# Reading an antibody interface, mutant by mutant

A surface that mixes hydrocarbon with charge poses a chemical problem: a binder must cover the greasy patches without stranding charged groups away from water or a partner. Here that surface belongs to a plasmid stabilization system protein from Idiomarinaceae, and consists mostly of helices with adjoining strands and loops. The binder is an antibody Fv.

Target: MNTARTLVNYTHVSQVTLTILIRYMNQFIGEVEASAIARELVLATESKLANNPKQFPVCPELEMLGITDYRQVTYKKYKVLFRLDESKQEAHVMALMRQKQSAQQLLIDYVIKAPT

Starting binder: VH: QVQLVQSGAEVKKPGSSVKVSCKASGGTFSNYVISWVRQAPGQGLEWMGGIIPKDGTTNYAQKFQGRVTITADESTSTAYMELSSLRSEDTAVYYCARSLRPLLPDGMDVWGKGTTVTVSS VL: QSVLTQPPSVSAAPGQKVTISCSGSSSNSGLLAVSWYQQLPGTAPKLLIYDNNKRPSGIPDRFSGSKSGTSATLGITGLQTGDEADYYCGTEFFLPDRRLVFGGGTKLTVL

Structure prediction before any mutation:
């Protein structure tokens, strides 16, 4: 079925966080398996966001800080932060990380300080 | 229906450079990987590198590192590949191709028709 | 140096089945996700298989793909003379940088 109604974009920061995630996992399970998990995560993200990205909640950690424009989708041990541009029917993936990683700390390190 | 339209054939002297263009029409461009693949006469496919036009992220095959530059212009939906210090071994057909999915470079489902670059003295 | 090894040629008669293999060149060169491309003489490559075993729209089901460990296989059944072409496998790597590599190609002759 050709149902790509929401275009999924990946910001530069999201690509950096994906690379960091792969390198972290490579230390424990090797390059091939780490790469396979990374690919699986990207495919799941696109599938989940394509049709109804509004179903996914605002990131709870960030919501507690008053930051309400970052939504979260989870997949297995991972979570993905994204923003919606409803006027363009686009989802902008901002970061990919392990579920136990702090969204606040990652935003401070890579997203809030990212060039505009 | 996305189409990739490439610039025309080029004849170049050794030591010069060539810049081939690849214009996307009829579909999305900016968040997909646009790859450049070459094929010398009678030879196989050789991936040179790719770009995600939205933020300019590039990756190059080690063989071409330092000689190839891939760029993109979102406003015109056009990617470019420039190969410098040309040698006769660079005589080939140069293809651009777009990946099936955002971010991931494999599964190139849309191909340009190729640009023949001939390097001769 | 090629990371992916394919036989240089294969042949079979019309109506028969043929398989084309694609192998990683070392124990650490596992195949992550394999794509297969058909290149008819004088034309650009055409995607036949992606993600190991998925067909894009418009590709008939007589083309199939599979992967086991460091080896992948393209299967073509009901061979037609129009299937005579070069066939390439490709796969991506994420480290050290995201990149794609092709196998050396397999020439299919339909006799």

Every structure here is a computer model, and every binding outcome is predicted from such models rather than measured. HC and LC mark the binder's heavy and light chains, and residues without either label belong to the target. Numbering runs sequentially along each chain and follows no antibody scheme. Each mutant is made from, and compared with, the best design so far, called the incumbent.

## Mutant 1

Would changing LC alanine 33 to glycine, phenylalanine 94 to asparagine and leucine 95 to threonine likely compromise the binder's hold?

Prediction: Yes, it likely would, so the starting design remains the incumbent.

LC Ala33, in CDR-L1, rests against Arg39, which glycine only grazes. In CDR-L3, LC Phe94 covers Ile22, Ser35, Ala38 and Arg39, whereas asparagine just brushes Glu31 and Ser35. LC Thr95 trades leucine's contacts with Ile22, Asn26 and Glu31 for a backbone hydrogen bond to Ser35. Together, the smaller side chains probably give up too much nonpolar contact.

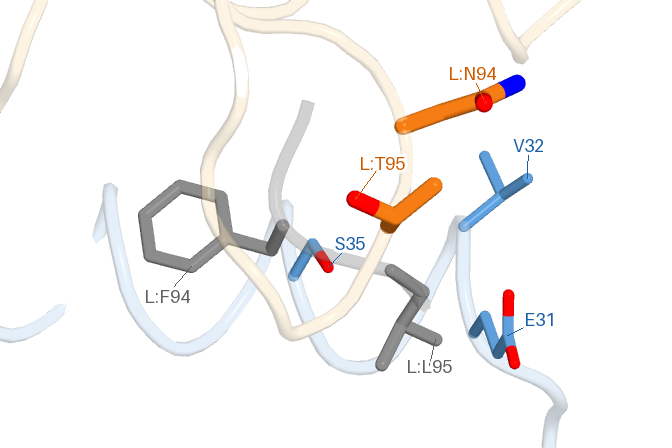
LC leucine 95 to threonine and phenylalanine 94 to asparagine near Glu31, Val32 and Ser35, with the old binder overlaid on the new pose, old side chains gray, new ones orange and target residues blue. Only one of the repeated predictions is pictured each time, with dashes for its possible hydrogen bonds; the text goes by what most predictions agree on, which may be fewer bonds.

## Mutant 2

Consider HC asparagine 31 to threonine. Does it raise, lower or preserve binding?

Prediction: It lowers binding sharply, and the incumbent stays.

HC Asn31, in CDR-H1, lies against the strand residues Leu7 and Asn9 and hydrogen-bonds to the latter. The mutant cannot be placed reliably on the target. Threonine is also polar, but its short, branched side chain may be unable to reproduce the amide's bond.

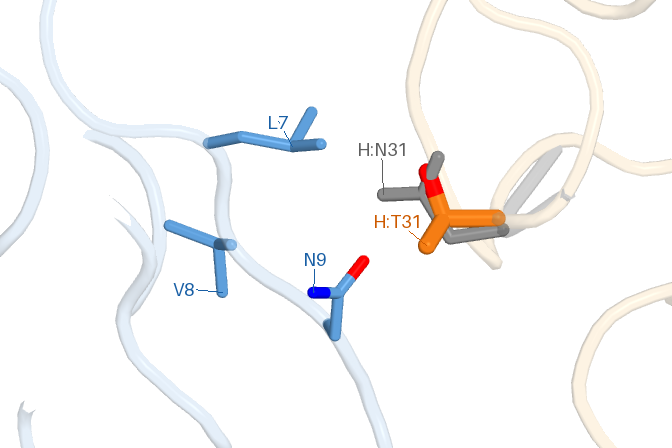
HC asparagine 31 to threonine, overlaid on the incumbent's pose beside Leu7, Val8 and Asn9.

## Mutant 3

Would a mutant with HC arginine 101 to histidine, proline 102 to serine and leucine 103 to tyrosine be preferred over the incumbent?

Prediction: Yes, it binds better and becomes the incumbent.

In CDR-H3, HC Arg101 touches Leu43 but puts a positive charge near Arg39; histidine hydrogen-bonds to Arg39 instead. HC Ser102 replaces proline's contacts with Tyr10 and Glu46 with a hydrogen bond to Glu46. HC Tyr103 keeps leucine's contacts with Tyr10, Gln15 and Val42 and also reaches Leu18. Less repulsion, new hydrogen bonds and fuller packing could all contribute.

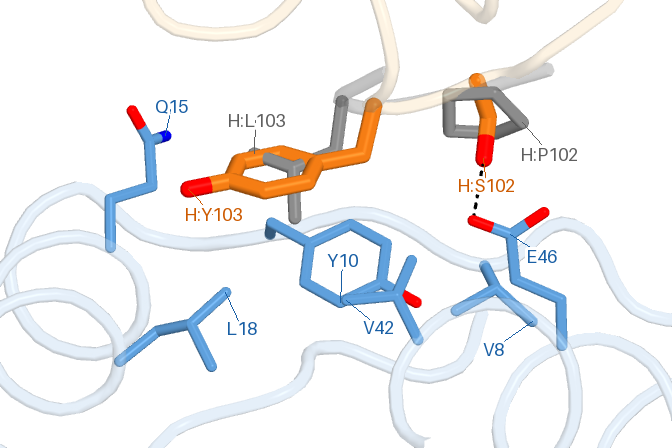
HC leucine 103 to tyrosine and proline 102 to serine, with Tyr10, Gln15, Leu18, Val42 and Glu46.

## Mutant 4

Say whether HC threonine 57 to valine, HC leucine 104 to glutamine and LC aspartate 51 to histidine together hurt or help binding.

Prediction: They hurt badly and are discarded.

In the incumbent, HC Thr57 hydrogen-bonds to Gln15, HC Leu104 sits against Arg39, Val42 and Leu43, and LC Asp51 forms a salt bridge with Arg39. No dependable model of the mutant complex emerges. Losing a hydroxyl, placing an amide on a greasy patch and removing a counter-charge are all plausible causes.

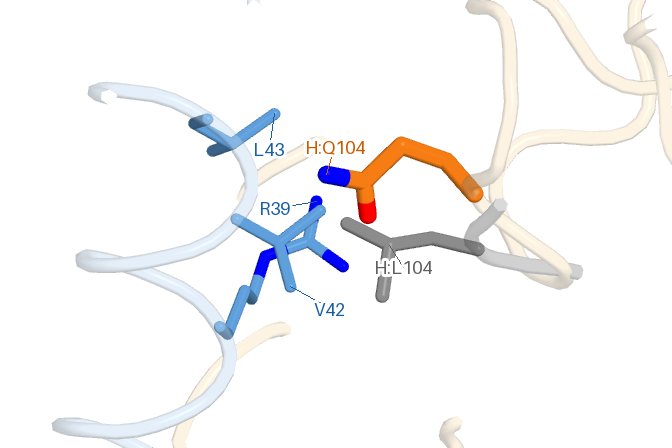
HC leucine 104 to glutamine, overlaid on the incumbent's pose beside Arg39, Val42 and Leu43.

## Mutant 5

Would a mutant with HC lysine 54 to leucine, LC leucine 32 to tyrosine and LC glutamate 92 to leucine bind less well than the incumbent?

Prediction: Yes, far less well, so the incumbent stands.

HC Leu54 still touches Asn9 but lacks lysine's salt bridge to Glu90. LC Leu92 touches Arg39 without the charge pairing that glutamate provides. LC Tyr32 meets the same residues as leucine: Ser35, Ala36 and Arg39. HC Asp55 also loses its hydrogen bond to the His12 backbone. Hydrocarbon seems a poor substitute for these charged partners.

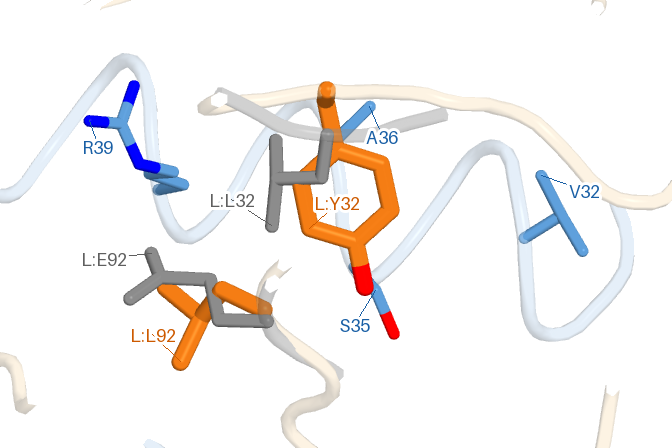
LC leucine 32 to tyrosine and glutamate 92 to leucine near Ser35, Ala36 and Arg39, with the old binder overlaid on the new pose.

## Mutant 6

Rate the combination of HC tyrosine 103 to arginine, HC leucine 104 to phenylalanine and LC leucine 31 to tyrosine: helps, hurts or neutral?

Prediction: It hurts greatly and is dropped.

HC Arg103 keeps Tyr10 and Val42 but lets go of Gln15 and Leu18. HC Phe104 touches the same residues as leucine, and LC position 31 makes no lasting contact either way. The HC Asp55 bond to His12 also disappears. A flexible, charged side chain probably fills this largely nonpolar patch less well than a ring, though the mutations are not separated.

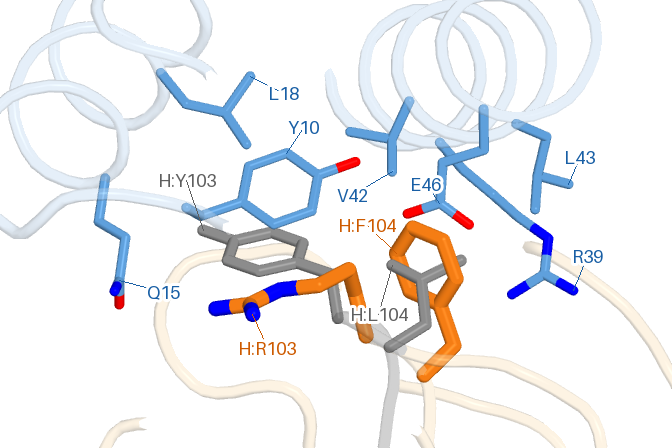
HC tyrosine 103 to arginine and leucine 104 to phenylalanine, with Tyr10, Gln15, Leu18, Arg39, Val42 and Leu43.

## Mutant 7

Would changing HC lysine 54 to leucine, LC glycine 30 to tryptophan and LC leucine 95 to glycine likely compromise the hold?

Prediction: Yes, severely, and nothing is carried forward.

The mutant's position on the target is uncertain. It removes the HC Lys54 charge that pairs with Glu90 and the LC Leu95 side chain that covers Ile22 and Glu31. It also puts a bulky ring where LC Gly30 skims Val32. Any of these could be responsible.

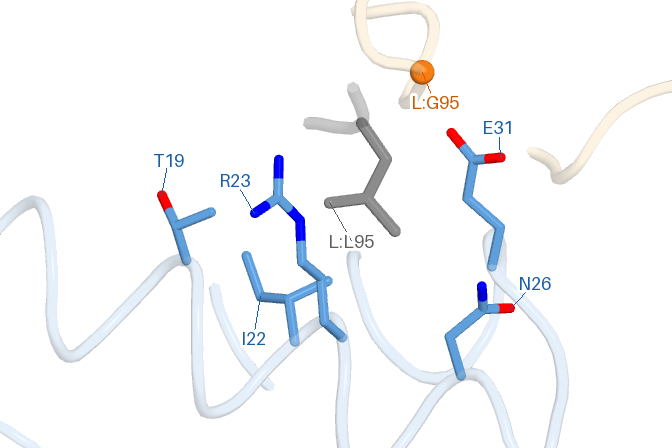
LC leucine 95 to glycine, overlaid on the incumbent's pose near Ile22, Asn26 and Glu31.

## Mutant 8

Consider LC glycine 30 to lysine. Does it raise, lower or preserve binding?

Prediction: It roughly preserves binding, so the incumbent stays.

Where glycine in CDR-L1 hardly reaches Val32, lysine lies against it and forms a salt bridge with Glu33. The added contacts bring no clear gain, perhaps because ordering a flexible side chain and displacing water offset them.

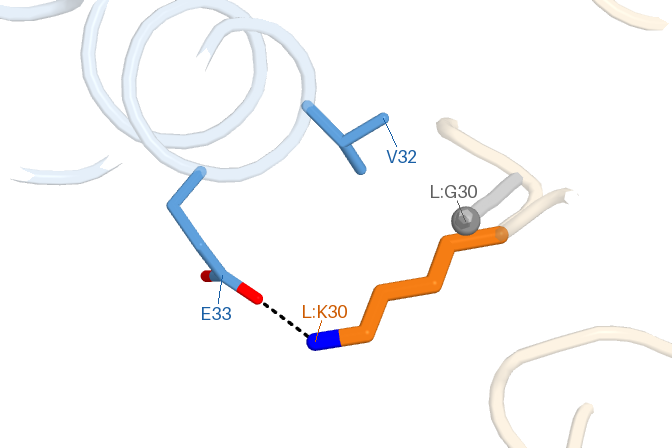
LC glycine 30 to lysine, with Val32 and Glu33.

## Mutant 9

Would a mutant with HC proline 105 to leucine, LC asparagine 28 to serine and LC glycine 30 to lysine be preferred over the incumbent?

Prediction: Yes, it binds better and takes over as incumbent.

LC Lys30 again meets Val32 and Glu33, but by itself that mutation is neutral. Neither HC position 105 nor LC position 28 holds a stable contact with the target, before or after. The contacts do not explain the gain; a change in loop shape or flexibility is one possibility.

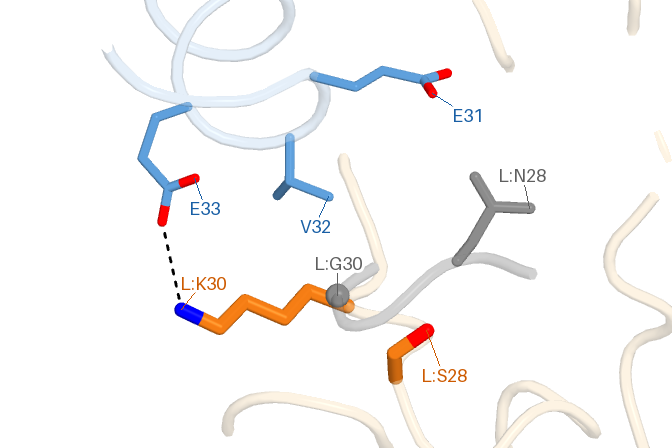
LC glycine 30 to lysine and asparagine 28 to serine, with Glu31, Val32 and Glu33.

## Mutant 10

Say whether HC isoleucine 52 to glycine, HC serine 102 to tryptophan and LC phenylalanine 94 to isoleucine together hurt or help binding.

Prediction: They hurt severely and are set aside.

In the current incumbent, HC Ile52 grazes Gln15, HC Ser102 hydrogen-bonds to the Val8 backbone, and LC Phe94 covers Ile22, Ser35 and Arg39. The mutant yields no trustworthy complex. Tryptophan may crowd the space serine occupies, and glycine may loosen CDR-H2, but the cause is unresolved.

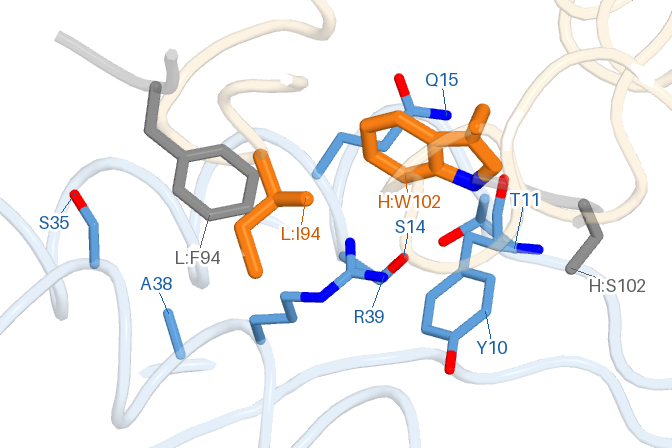
HC serine 102 to tryptophan and LC phenylalanine 94 to isoleucine, overlaid on the incumbent's pose near Tyr10, Gln15, Ser35 and Arg39.

## Mutant 11

Would the HC leucine 104 to tryptophan mutant bind less well than the incumbent?

Prediction: Yes, much less well, so leucine stays.

Tryptophan keeps Arg39 and Val42 but exchanges Leu43 for Ala38. Some contacts appear elsewhere, while hydrogen bonds from HC Asn31 to Glu90 and from HC Asp55 to Gln15 vanish. The large ring seems to shift the binder. Since mutants carrying glutamine or phenylalanine here also fare poorly, this spot may need leucine's shape as well as its greasiness.

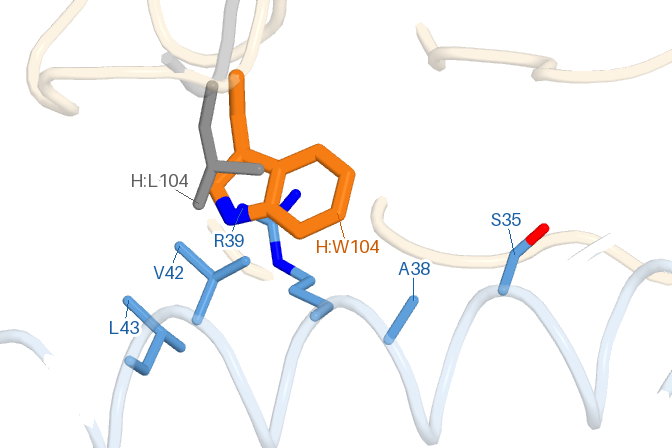
HC leucine 104 to tryptophan, with Ala38, Arg39, Val42 and Leu43.

## Mutant 12

Rate LC leucine 95 to tyrosine: helps, hurts or neutral?

Prediction: It hurts, and the incumbent remains.

Tyrosine still touches Asn26 and Glu31 and adds a hydrogen bond to Asn26, but it leaves Ile22. Meanwhile Arg39 loses its salt bridge with HC Asp106 and its contact with LC Leu32. The new bond apparently does not repay these losses.

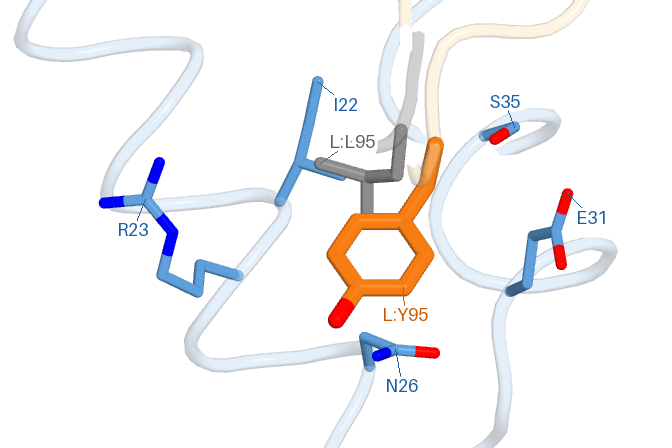
LC leucine 95 to tyrosine, with Ile22, Asn26 and Glu31.

## Mutant 13

Would changing HC asparagine 31 to aspartate, HC isoleucine 52 to valine and LC alanine 33 to methionine likely compromise the hold?

Prediction: Yes, greatly, so none is kept.

HC Asn31 hydrogen-bonds to Asn9 and Glu90. Aspartate keeps the Leu7 contact but loses those bonds and brings negative charge near Glu90. HC Val52 falls short of Gln15, while LC Met33 extends from Arg39 to Leu43. Repulsion is a reasonable suspect, and the earlier threonine result also suggests that HC position 31 needs its amide.

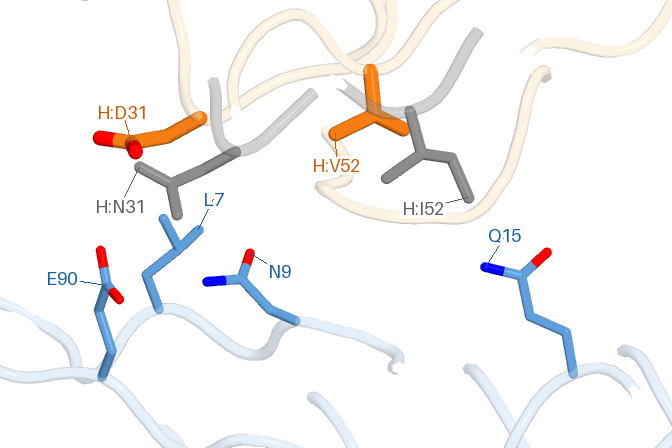
HC asparagine 31 to aspartate and isoleucine 52 to valine, with Leu7, Asn9, Gln15 and Glu90.

## Mutant 14

Consider HC tyrosine 103 to phenylalanine, HC aspartate 106 to glutamine and LC leucine 95 to tryptophan. Do they raise, lower or preserve binding?

Prediction: They lower it steeply and are discarded.

HC Phe103 retains all of tyrosine's contacts. HC Gln106, however, gives up the salt bridge to Arg39, and HC Leu104 slips off that residue too. LC Trp95 keeps Ile22 and Glu31 while swapping Asn26 for Arg23. The loosened grip on Arg39 may matter most, although no mutation is isolated.

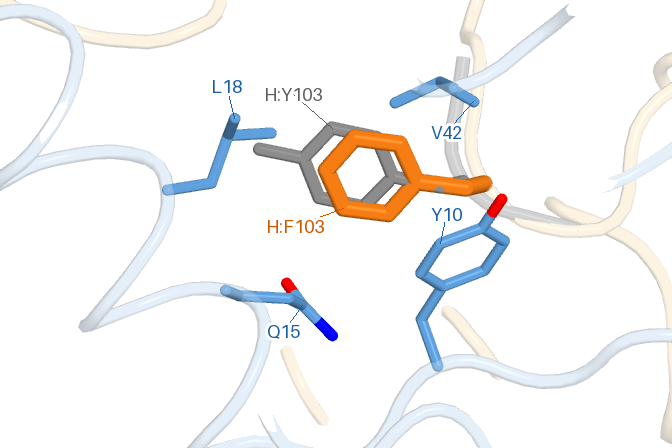
HC tyrosine 103 to phenylalanine, with Tyr10, Gln15, Leu18 and Val42.

## Mutant 15

Would a mutant with HC serine 102 to arginine, tyrosine 103 to proline and leucine 104 to arginine be preferred over the incumbent?

Prediction: No, the incumbent binds far better and stays.

The mutant has no well-defined placement. It removes the serine that bonds to the Val8 backbone and the side chains that cover Tyr10, Leu18, Val42 and Leu43. Adding positive charge near Arg39 and constraining CDR-H3 with proline may compound the loss.

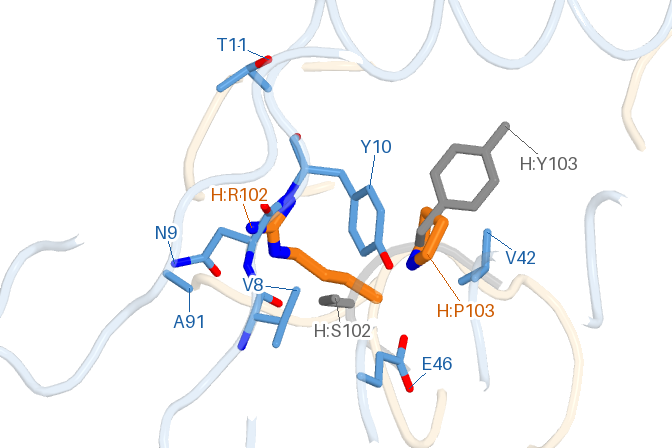
HC tyrosine 103 to proline and serine 102 to arginine, overlaid on the incumbent's pose near Val8, Tyr10, Val42 and Glu46.

## Mutant 16

Say whether LC phenylalanine 94 to arginine hurts or helps binding.

Prediction: It helps, and the mutant becomes the incumbent.

Phenylalanine covers Ile22, Ser35 and Arg39, whereas arginine lies along Glu31 and Val32. LC Leu95 leaves Ile22 and Asn26 to settle against Ser35 and Ala38, with a backbone hydrogen bond to Ser35. The gain may come from this rearrangement of CDR-L3, with a long side chain reaching a surface that the earlier asparagine only brushes. The acidic neighborhood may suit arginine too, though no salt bridge appears.

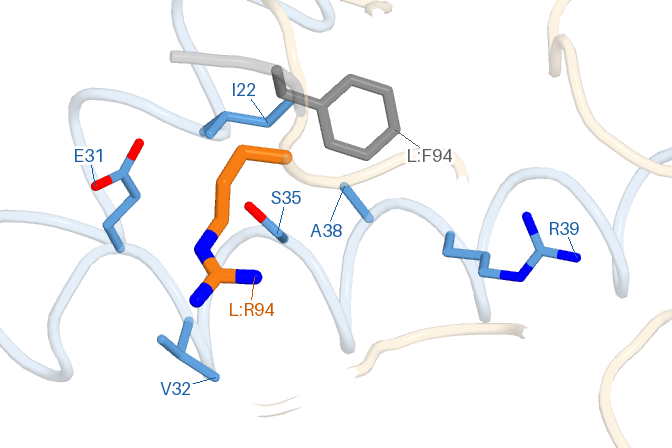
LC phenylalanine 94 to arginine, with Ile22, Glu31, Val32, Ser35, Ala38 and Arg39.

## The final design

Mutant 16 is the best design, with a confidently modeled interface and far better predicted binding than the start. It carries HC His101, Ser102, Tyr103 and Leu105, and LC Ser28, Lys30 and Arg94.

Final binder: VH: QVQLVQSGAEVKKPGSSVKVSCKASGGTFSNYVISWVRQAPGQGLEWMGGIIPKDGTTNYAQKFQGRVTITADESTSTAYMELSSLRSEDTAVYYCARSLHSYLLDGMDVWGKGTTVTVSS VL: QSVLTQPPSVSAAPGQKVTISCSGSSSSSKLLAVSWYQQLPGTAPKLLIYDNNKRPSGIPDRFSGSKSGTSATLGITGLQTGDEADYYCGTEFRLPDRRLVFGGGTKLTVL

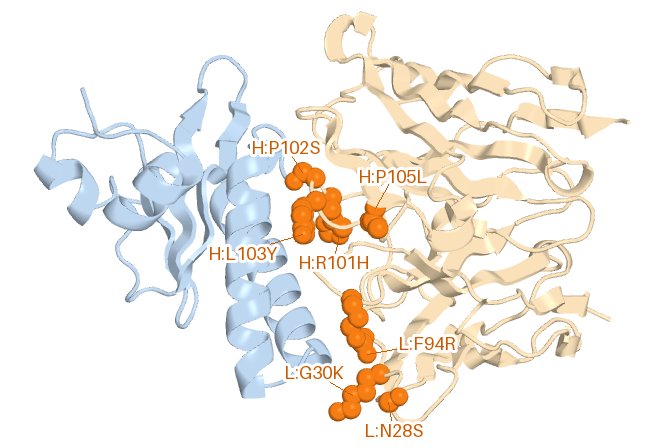
The whole final complex, with the target pale blue, the binder pale orange and side chains that differ from the start as orange spheres.

## What this target wants

The predictions favor acidic partners for Arg39, supplied in the final model by HC Asp106 and LC Asp51. Beside them they favor leucine at HC 104, against Val42 and Leu43, and an aromatic ring at HC 103, against Tyr10, Gln15 and Leu18.

Around this core, the favored heavy-chain residues are polar. HC Asn31 bonds to Asn9 and Glu90, HC Lys54 pairs with Glu90, and HC Asp55 and Thr57 bond to Gln15. HC His101 bonds to Glu46, and the small HC Ser102 to the Val8 backbone. On the light chain, the models favor a long, basic side chain at LC 94 and leucine at LC 95.

They disfavor tryptophan at HC 104, tyrosine at LC 95 and threonine at HC 31, each tested alone. Combined mutations also argue, less directly, against removing salt bridges or placing like charges near Arg39 or Glu90. An extra contact is not enough in itself: several mutants gain one without any gain in predicted binding.